The binder covers a largely helical patch on a GNAT superfamily N-acetyltransferase from Nocardiopsis. Tryptophans, prolines and alanines give this surface much of its nonpolar character, while a histidine, a glutamine and an arginine offer polar partners.

Target sequence: MTTETRLTVRKALPTDAAAIAALAERDDPAAAETGETLRSRVAALVGDPSAITLVATEQEVVRGYLVGGTARSTVRPGEGQVARIEEFAVDDPHDWWPVGSALIEEARSRLRAAGAVRLIVTTSARDPAKQAFLWRCGLTLVTEAYQEELR

Starting minibinder, 66 residues long: SSRREALADLIYDLAVDPPEDLEDFLDAFFAEFRRRGGRDPEAAFEKVLRENPEKERPLEEFAERL

Every structure and every effect on binding described here is computed, not measured.

At the start, the binder's first helix lays Y12 against target W96, W97, A132, F133 and R136, and D17 in the following loop reaches target H94. The second helix covers target P128, Q131 and L141, and all three helices meet target W135. Each mutant is compared with the parent, meaning the best design so far.

## Mutant 1: V16L and F33M

Are V16L and F33M a good idea or a bad idea for binding?

Prediction: A bad idea; binding drops. In the parent, V16 on the first helix rests against target P93 and H94, and F33 on the second meets target W135. The mutant cannot be placed reliably. Leucine may be too long, or flexible methionine a poor substitute for an aromatic ring. The parent stays.

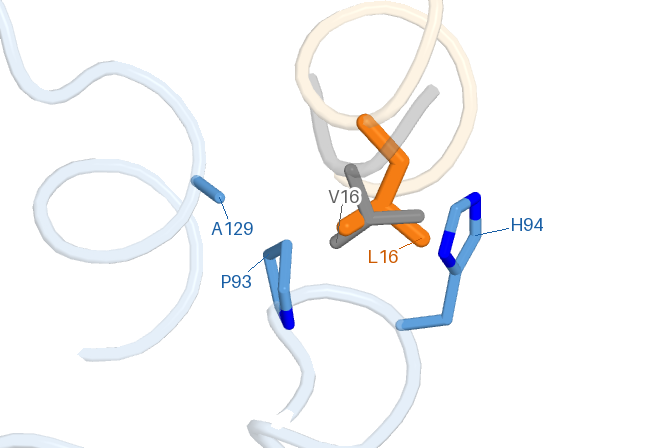
V16L near target P93, H94 and A129, with the old side chain gray, the new one orange and target residues blue. In every panel, a dashed line is a polar contact in that particular model; some don't hold up in repeat predictions, and the text doesn't count them.

## Mutant 2: A8R and I11V

Would A8R with I11V count as affinity maturation?

Prediction: Yes, affinity rises greatly. Both first-helix positions touch target W135 before and after, and binder L26 gains a contact with target P128. Arginine's long stem may cover the tryptophan ring better than alanine, while the smaller valine may let the binder settle closer. Neither can be credited alone, and both carry forward.

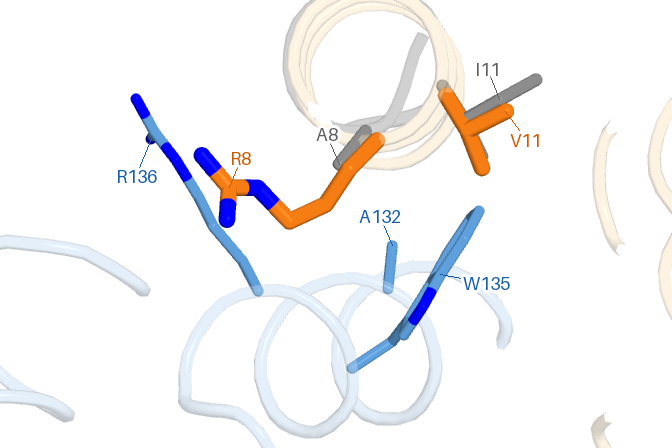
A8R and I11V beside target A132, W135 and R136.

## Mutant 3: L26I

What impact does L26I have on binding strength?

Prediction: Binding strength is about the same. This second-helix position loses its steady contact with target P128, while binder V16 picks up target A129. The two shifts may offset each other, or neither may matter much. The parent keeps L26.

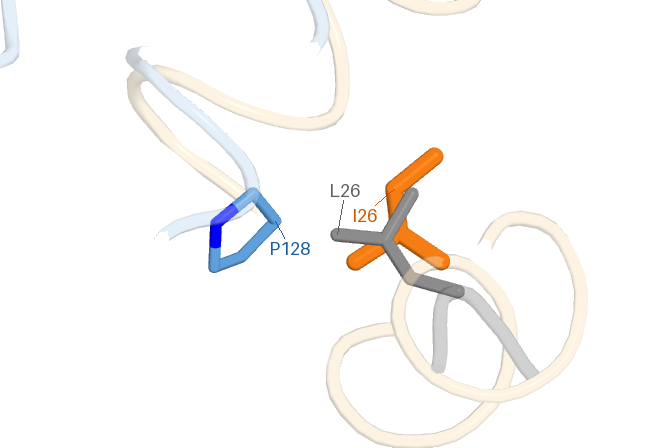
L26I beside target P128.

## Mutant 4: A15E and G38Q

Is binding lost with A15E and G38Q?

Prediction: Yes, binding declines sharply. A15 on the parent's first helix sits against target P128, and loop residue G38 grazes target L141. No dependable model of the new complex emerges. Glutamate may force bulk and charge into a tight nonpolar spot, or the loop may need glycine's flexibility. Neither change is kept.

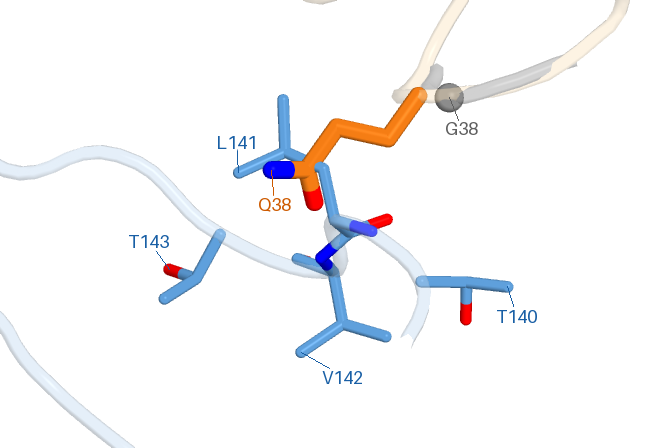
G38Q overlaid on the parent's pose, near target T140, L141, V142 and T143.

## Mutant 5: Y12L and R34Y

Y12L with R34Y: good idea or bad idea?

Prediction: Bad idea; binding drops steeply. The parent's Y12 nestles among target W96, W97, A132, F133 and R136 and hydrogen-bonds to the W97 backbone, while R34 on the second helix leans on target L141. The mutant's placement is uncertain. Leucine has neither ring nor hydroxyl, a plausible cause, though R34Y may contribute. The parent stands.

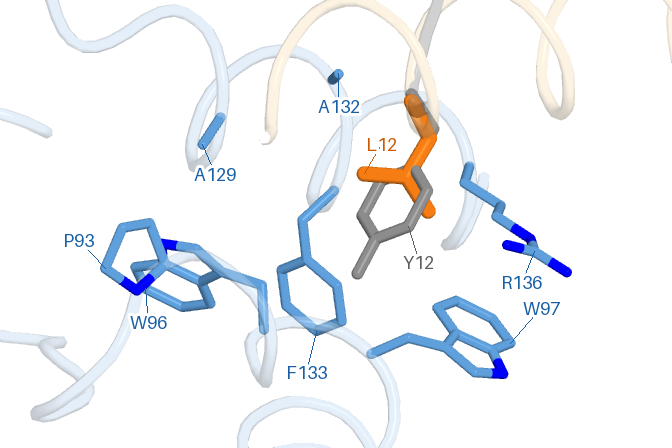
Y12L among target W96, W97, A132, F133 and R136.

## Mutant 6: D17S

Would D17S be considered an affinity-maturing change?

Prediction: Yes, it matures affinity. In the loop after the first helix, aspartate and serine both touch target H94 and hydrogen-bond to it, so the contacts alone do not explain the gain. Perhaps neutral serine makes the bond at a lower cost in shedding water. S17 joins the parent.

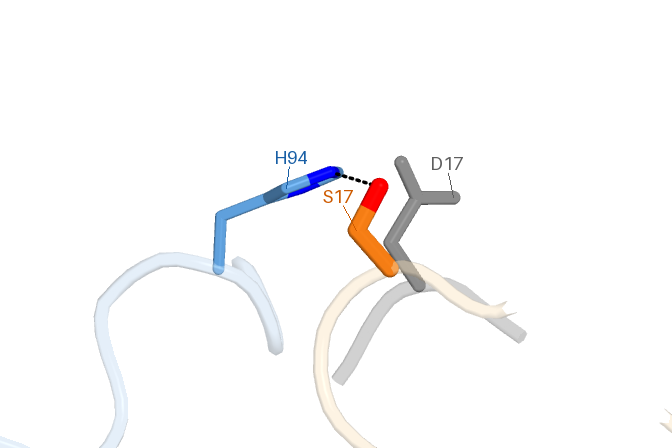
D17S beside target H94.

## Mutant 7: Y12M and L26Q

How do Y12M and L26Q affect binding strength?

Prediction: Binding strength decreases greatly. The changes remove the tyrosine bonded to the target's W97 backbone and the leucine lying on target P128, and the new contacts cannot be established. Methionine is nonpolar but cannot reproduce the ring or its hydroxyl, and polar glutamine probably suits a proline surface less well than leucine. Both are discarded.

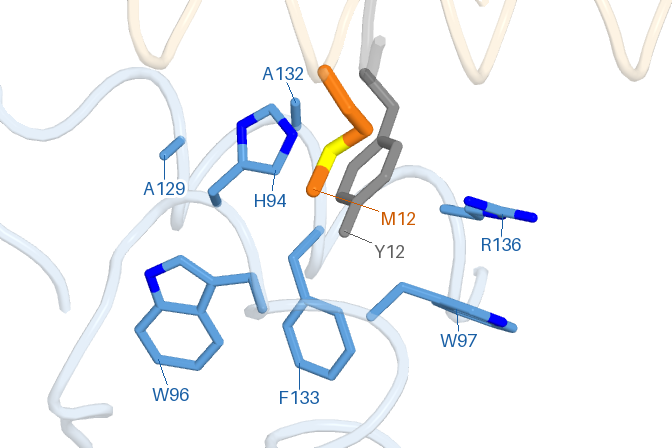
Y12M among target W96, W97, A132, F133 and R136.

## Mutant 8: L26I and R34V

Is binding lost with L26I and R34V?

Prediction: No, it is gained. V34 gives up arginine's hydrogen bond to target Q131 but stays against target L141. I26 only brushes target P128, and binder V16 again reaches target A129. Since L26I alone is neutral in mutant 3, R34V is the likelier source, perhaps because a compact nonpolar side chain suits the target's leucine. Both carry forward.

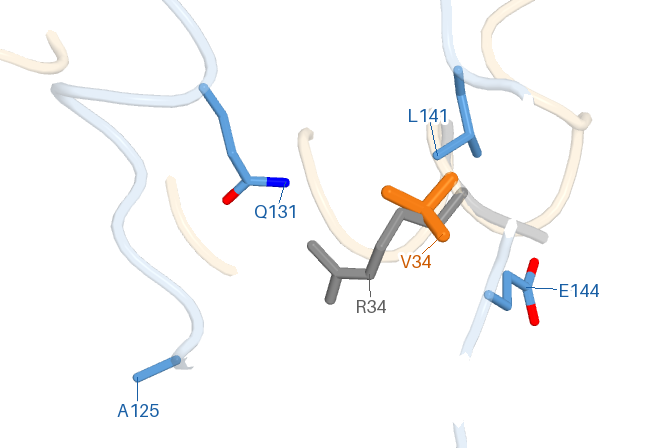
R34V near target Q131, L141 and E144.

## Mutant 9: Y12F and F29I

Is pairing Y12F with F29I a good idea or a bad one?

Prediction: A bad one; binding drops heavily. Phenylalanine keeps the ring of Y12 but lacks the hydroxyl that bonds to the target's W97 backbone. F29I, on the second helix, takes an aromatic partner away from target W135. Either loss could be responsible, and there is no trustworthy structure to consult. The parent is unchanged.

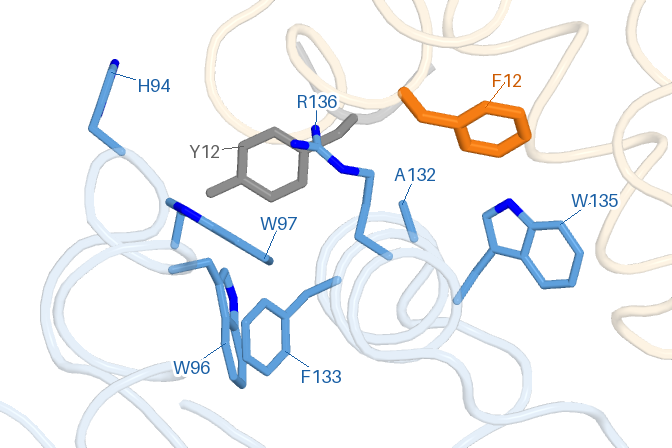
Y12F among target W96, W97, A132, F133 and R136.

## Mutant 10: R8F and D9P

Would R8F and D9P mature the binder's affinity?

Prediction: No, they erode it severely. In the parent, R8 lies along target W135 and R136, and D9 forms a salt bridge with that same arginine. The mutant finds no convincing fit. Proline removes the negative charge and, lacking a backbone NH, may distort the first helix, so phenylalanine's own effect is unknown. Neither is retained.

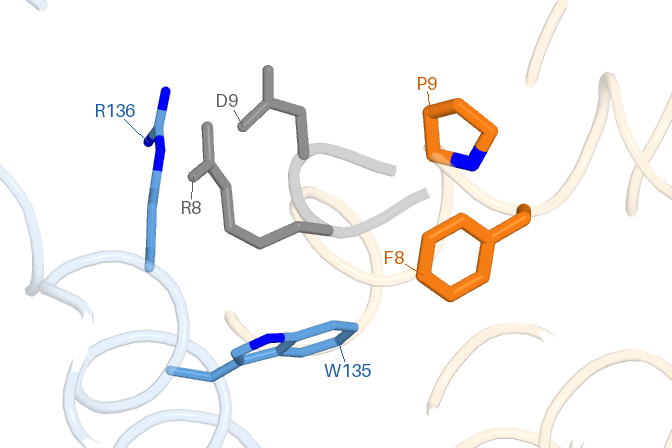
R8F and D9P overlaid on the parent's pose, beside target W135 and R136.

## Mutant 11: V16A and D27E

What do V16A and D27E do to binding strength?

Prediction: Binding strength decreases. Where V16 fits against target P93, H94 and A129, alanine only skims them. On the second helix, D27 lightly touches target R126 and P128, and glutamate keeps just the faint P128 contact. The loss of valine's two methyl groups seems the likelier cause, though it is not tested alone. The parent stays.

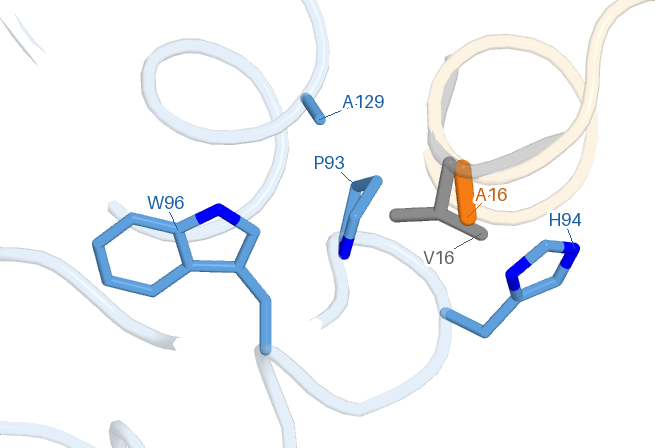
V16A near target P93, H94, W96 and A129.

## Mutant 12: A15Y and F30Y

Is binding lost with A15Y and F30Y?

Prediction: Yes, and by a wide margin. The parent's A15 and F30 both meet target P128, with F30 extending from the second helix to target Q131 and A132. How the mutant sits is unresolved. Tyrosine may overfill alanine's space, and a hydroxyl added at position 30 may be buried without a partner. Both are dropped.

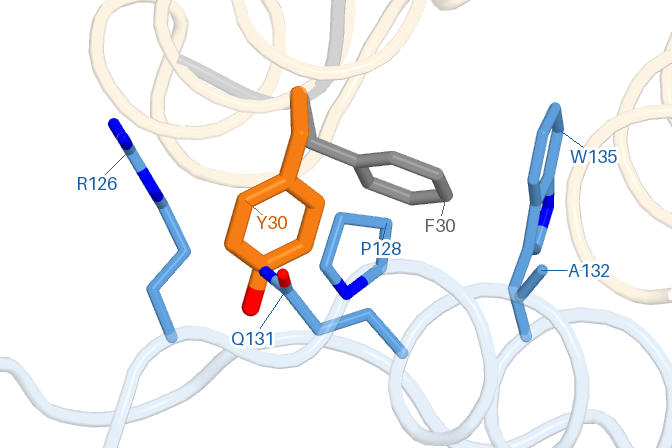
F30Y overlaid on the parent's pose, near target P128, Q131, A132 and W135.

## Mutant 13: S17A and F29L

S17A with F29L: good idea or bad idea for binding?

Prediction: Bad idea; binding falls a long way. A17 cannot make serine's hydrogen bond and hardly reaches target H94, while L29 loses phenylalanine's hold on target W135. Binder L7 gains a contact with that tryptophan, apparently too little to compensate. Both losses may count, and the parent stands.

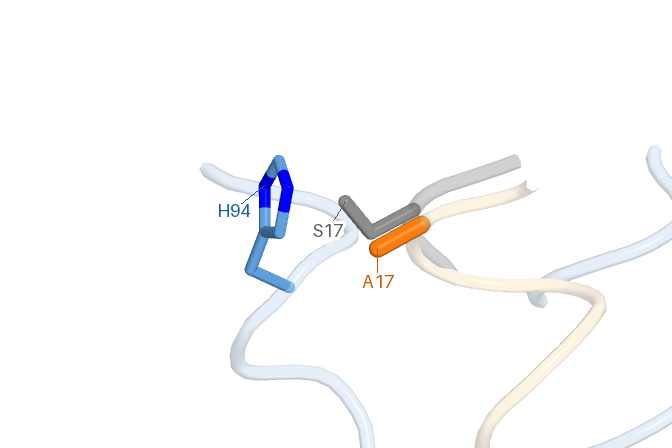
S17A beside target H94.

## Mutant 14: D27Q and P41A

Would D27Q and P41A be considered affinity-maturing changes?

Prediction: Yes, together they mature affinity. Q27 settles against target P128, which aspartate only grazes, and binder I26 now rests there too. On the third helix, A41 preserves proline's contact with target W135. Longer, uncharged glutamine may cover the target's proline better, though P41A could also help. Both enter the parent.

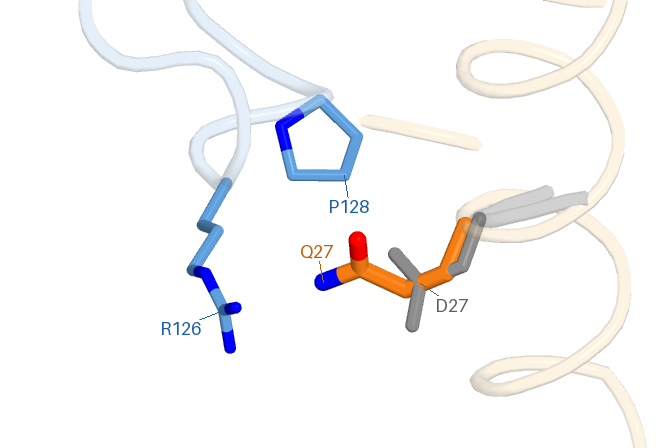
D27Q beside target R126 and P128.

## Mutant 15: A15G and V16L

What is the impact of A15G and V16L on binding strength?

Prediction: Binding strength decreases sharply. In the parent, A15 touches target P128 and V16 fits against target P93, H94 and A129; the mutant has no well-defined placement. Glycine removes a contacting methyl group and tends to loosen helices, while leucine, as in mutant 1, may be the wrong shape. Neither carries forward.

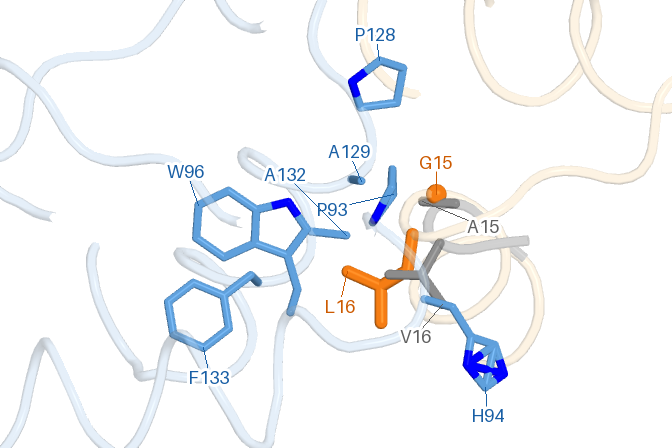
A15G and V16L overlaid on the parent's pose, near target P93, H94, P128 and A129.

## Mutant 16: Y12D and V16L

Is binding lost with Y12D and V16L?

Prediction: Yes, binding declines greatly. Aspartate would bring a charge into tyrosine's largely nonpolar site by target W96, W97 and F133, and is probably too short for the backbone hydrogen bond. Leucine may also crowd target P93 and H94. Both explanations are inferences, as the modelled complex is unreliable. The parent is retained.

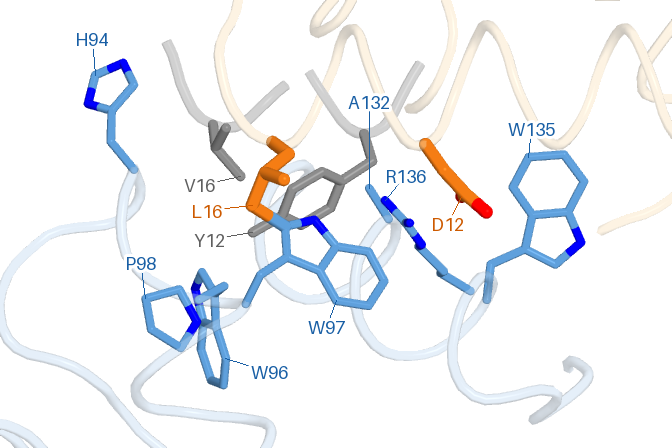
Y12D and V16L near target H94, W96, W97, A132 and R136.

## What this target wants

The best design is mutant 14, which carries A8R, I11V, D17S, L26I, D27Q, R34V and P41A. Its interface is modelled with confidence, and it is predicted to bind far better than the starting design.

Final sequence: SSRREALRDLVYDLAVSPPEDLEDFIQAFFAEFVRRGGRDAEAAFEKVLRENPEKERPLEEFAERL

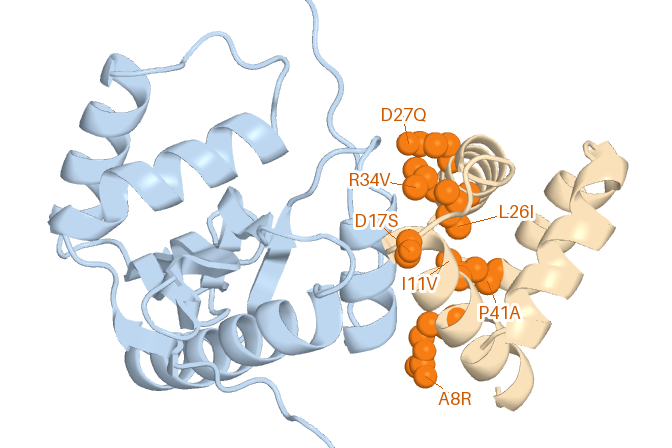
The final complex, with the target pale blue, the binder pale orange and side chains that differ from the start as orange spheres.

The predictions favor tyrosine at binder position 12, with its ring among target W96, W97, A132, F133 and R136 and a hydrogen bond to the W97 backbone. They also favor surrounding target W135 with the binder's aromatic F29, F30 and F33, the smaller V11 and A41, and the long side chains of R4 and R8, while D9 pairs with target R136.

Elsewhere, the favored binder residues are mostly compact: alanine at 15 against target P128, valine at 16 against target P93, H94 and A129, and valine at 34 against target L141 and E144. Uncharged I26 and Q27 complete the cover over target P128. Serine is preferred to aspartate at 17, although its bond to target H94 is not among the final model's main contacts.

The predictions argue against replacing Y12, resizing positions 15 or 16, trading the binder's rings around target W135 for nonaromatic side chains, and putting proline or glycine into the first helix. Each of these warnings comes from paired changes, so the most persuasive is the one that recurs with different replacements and different partners: keep the tyrosine at position 12.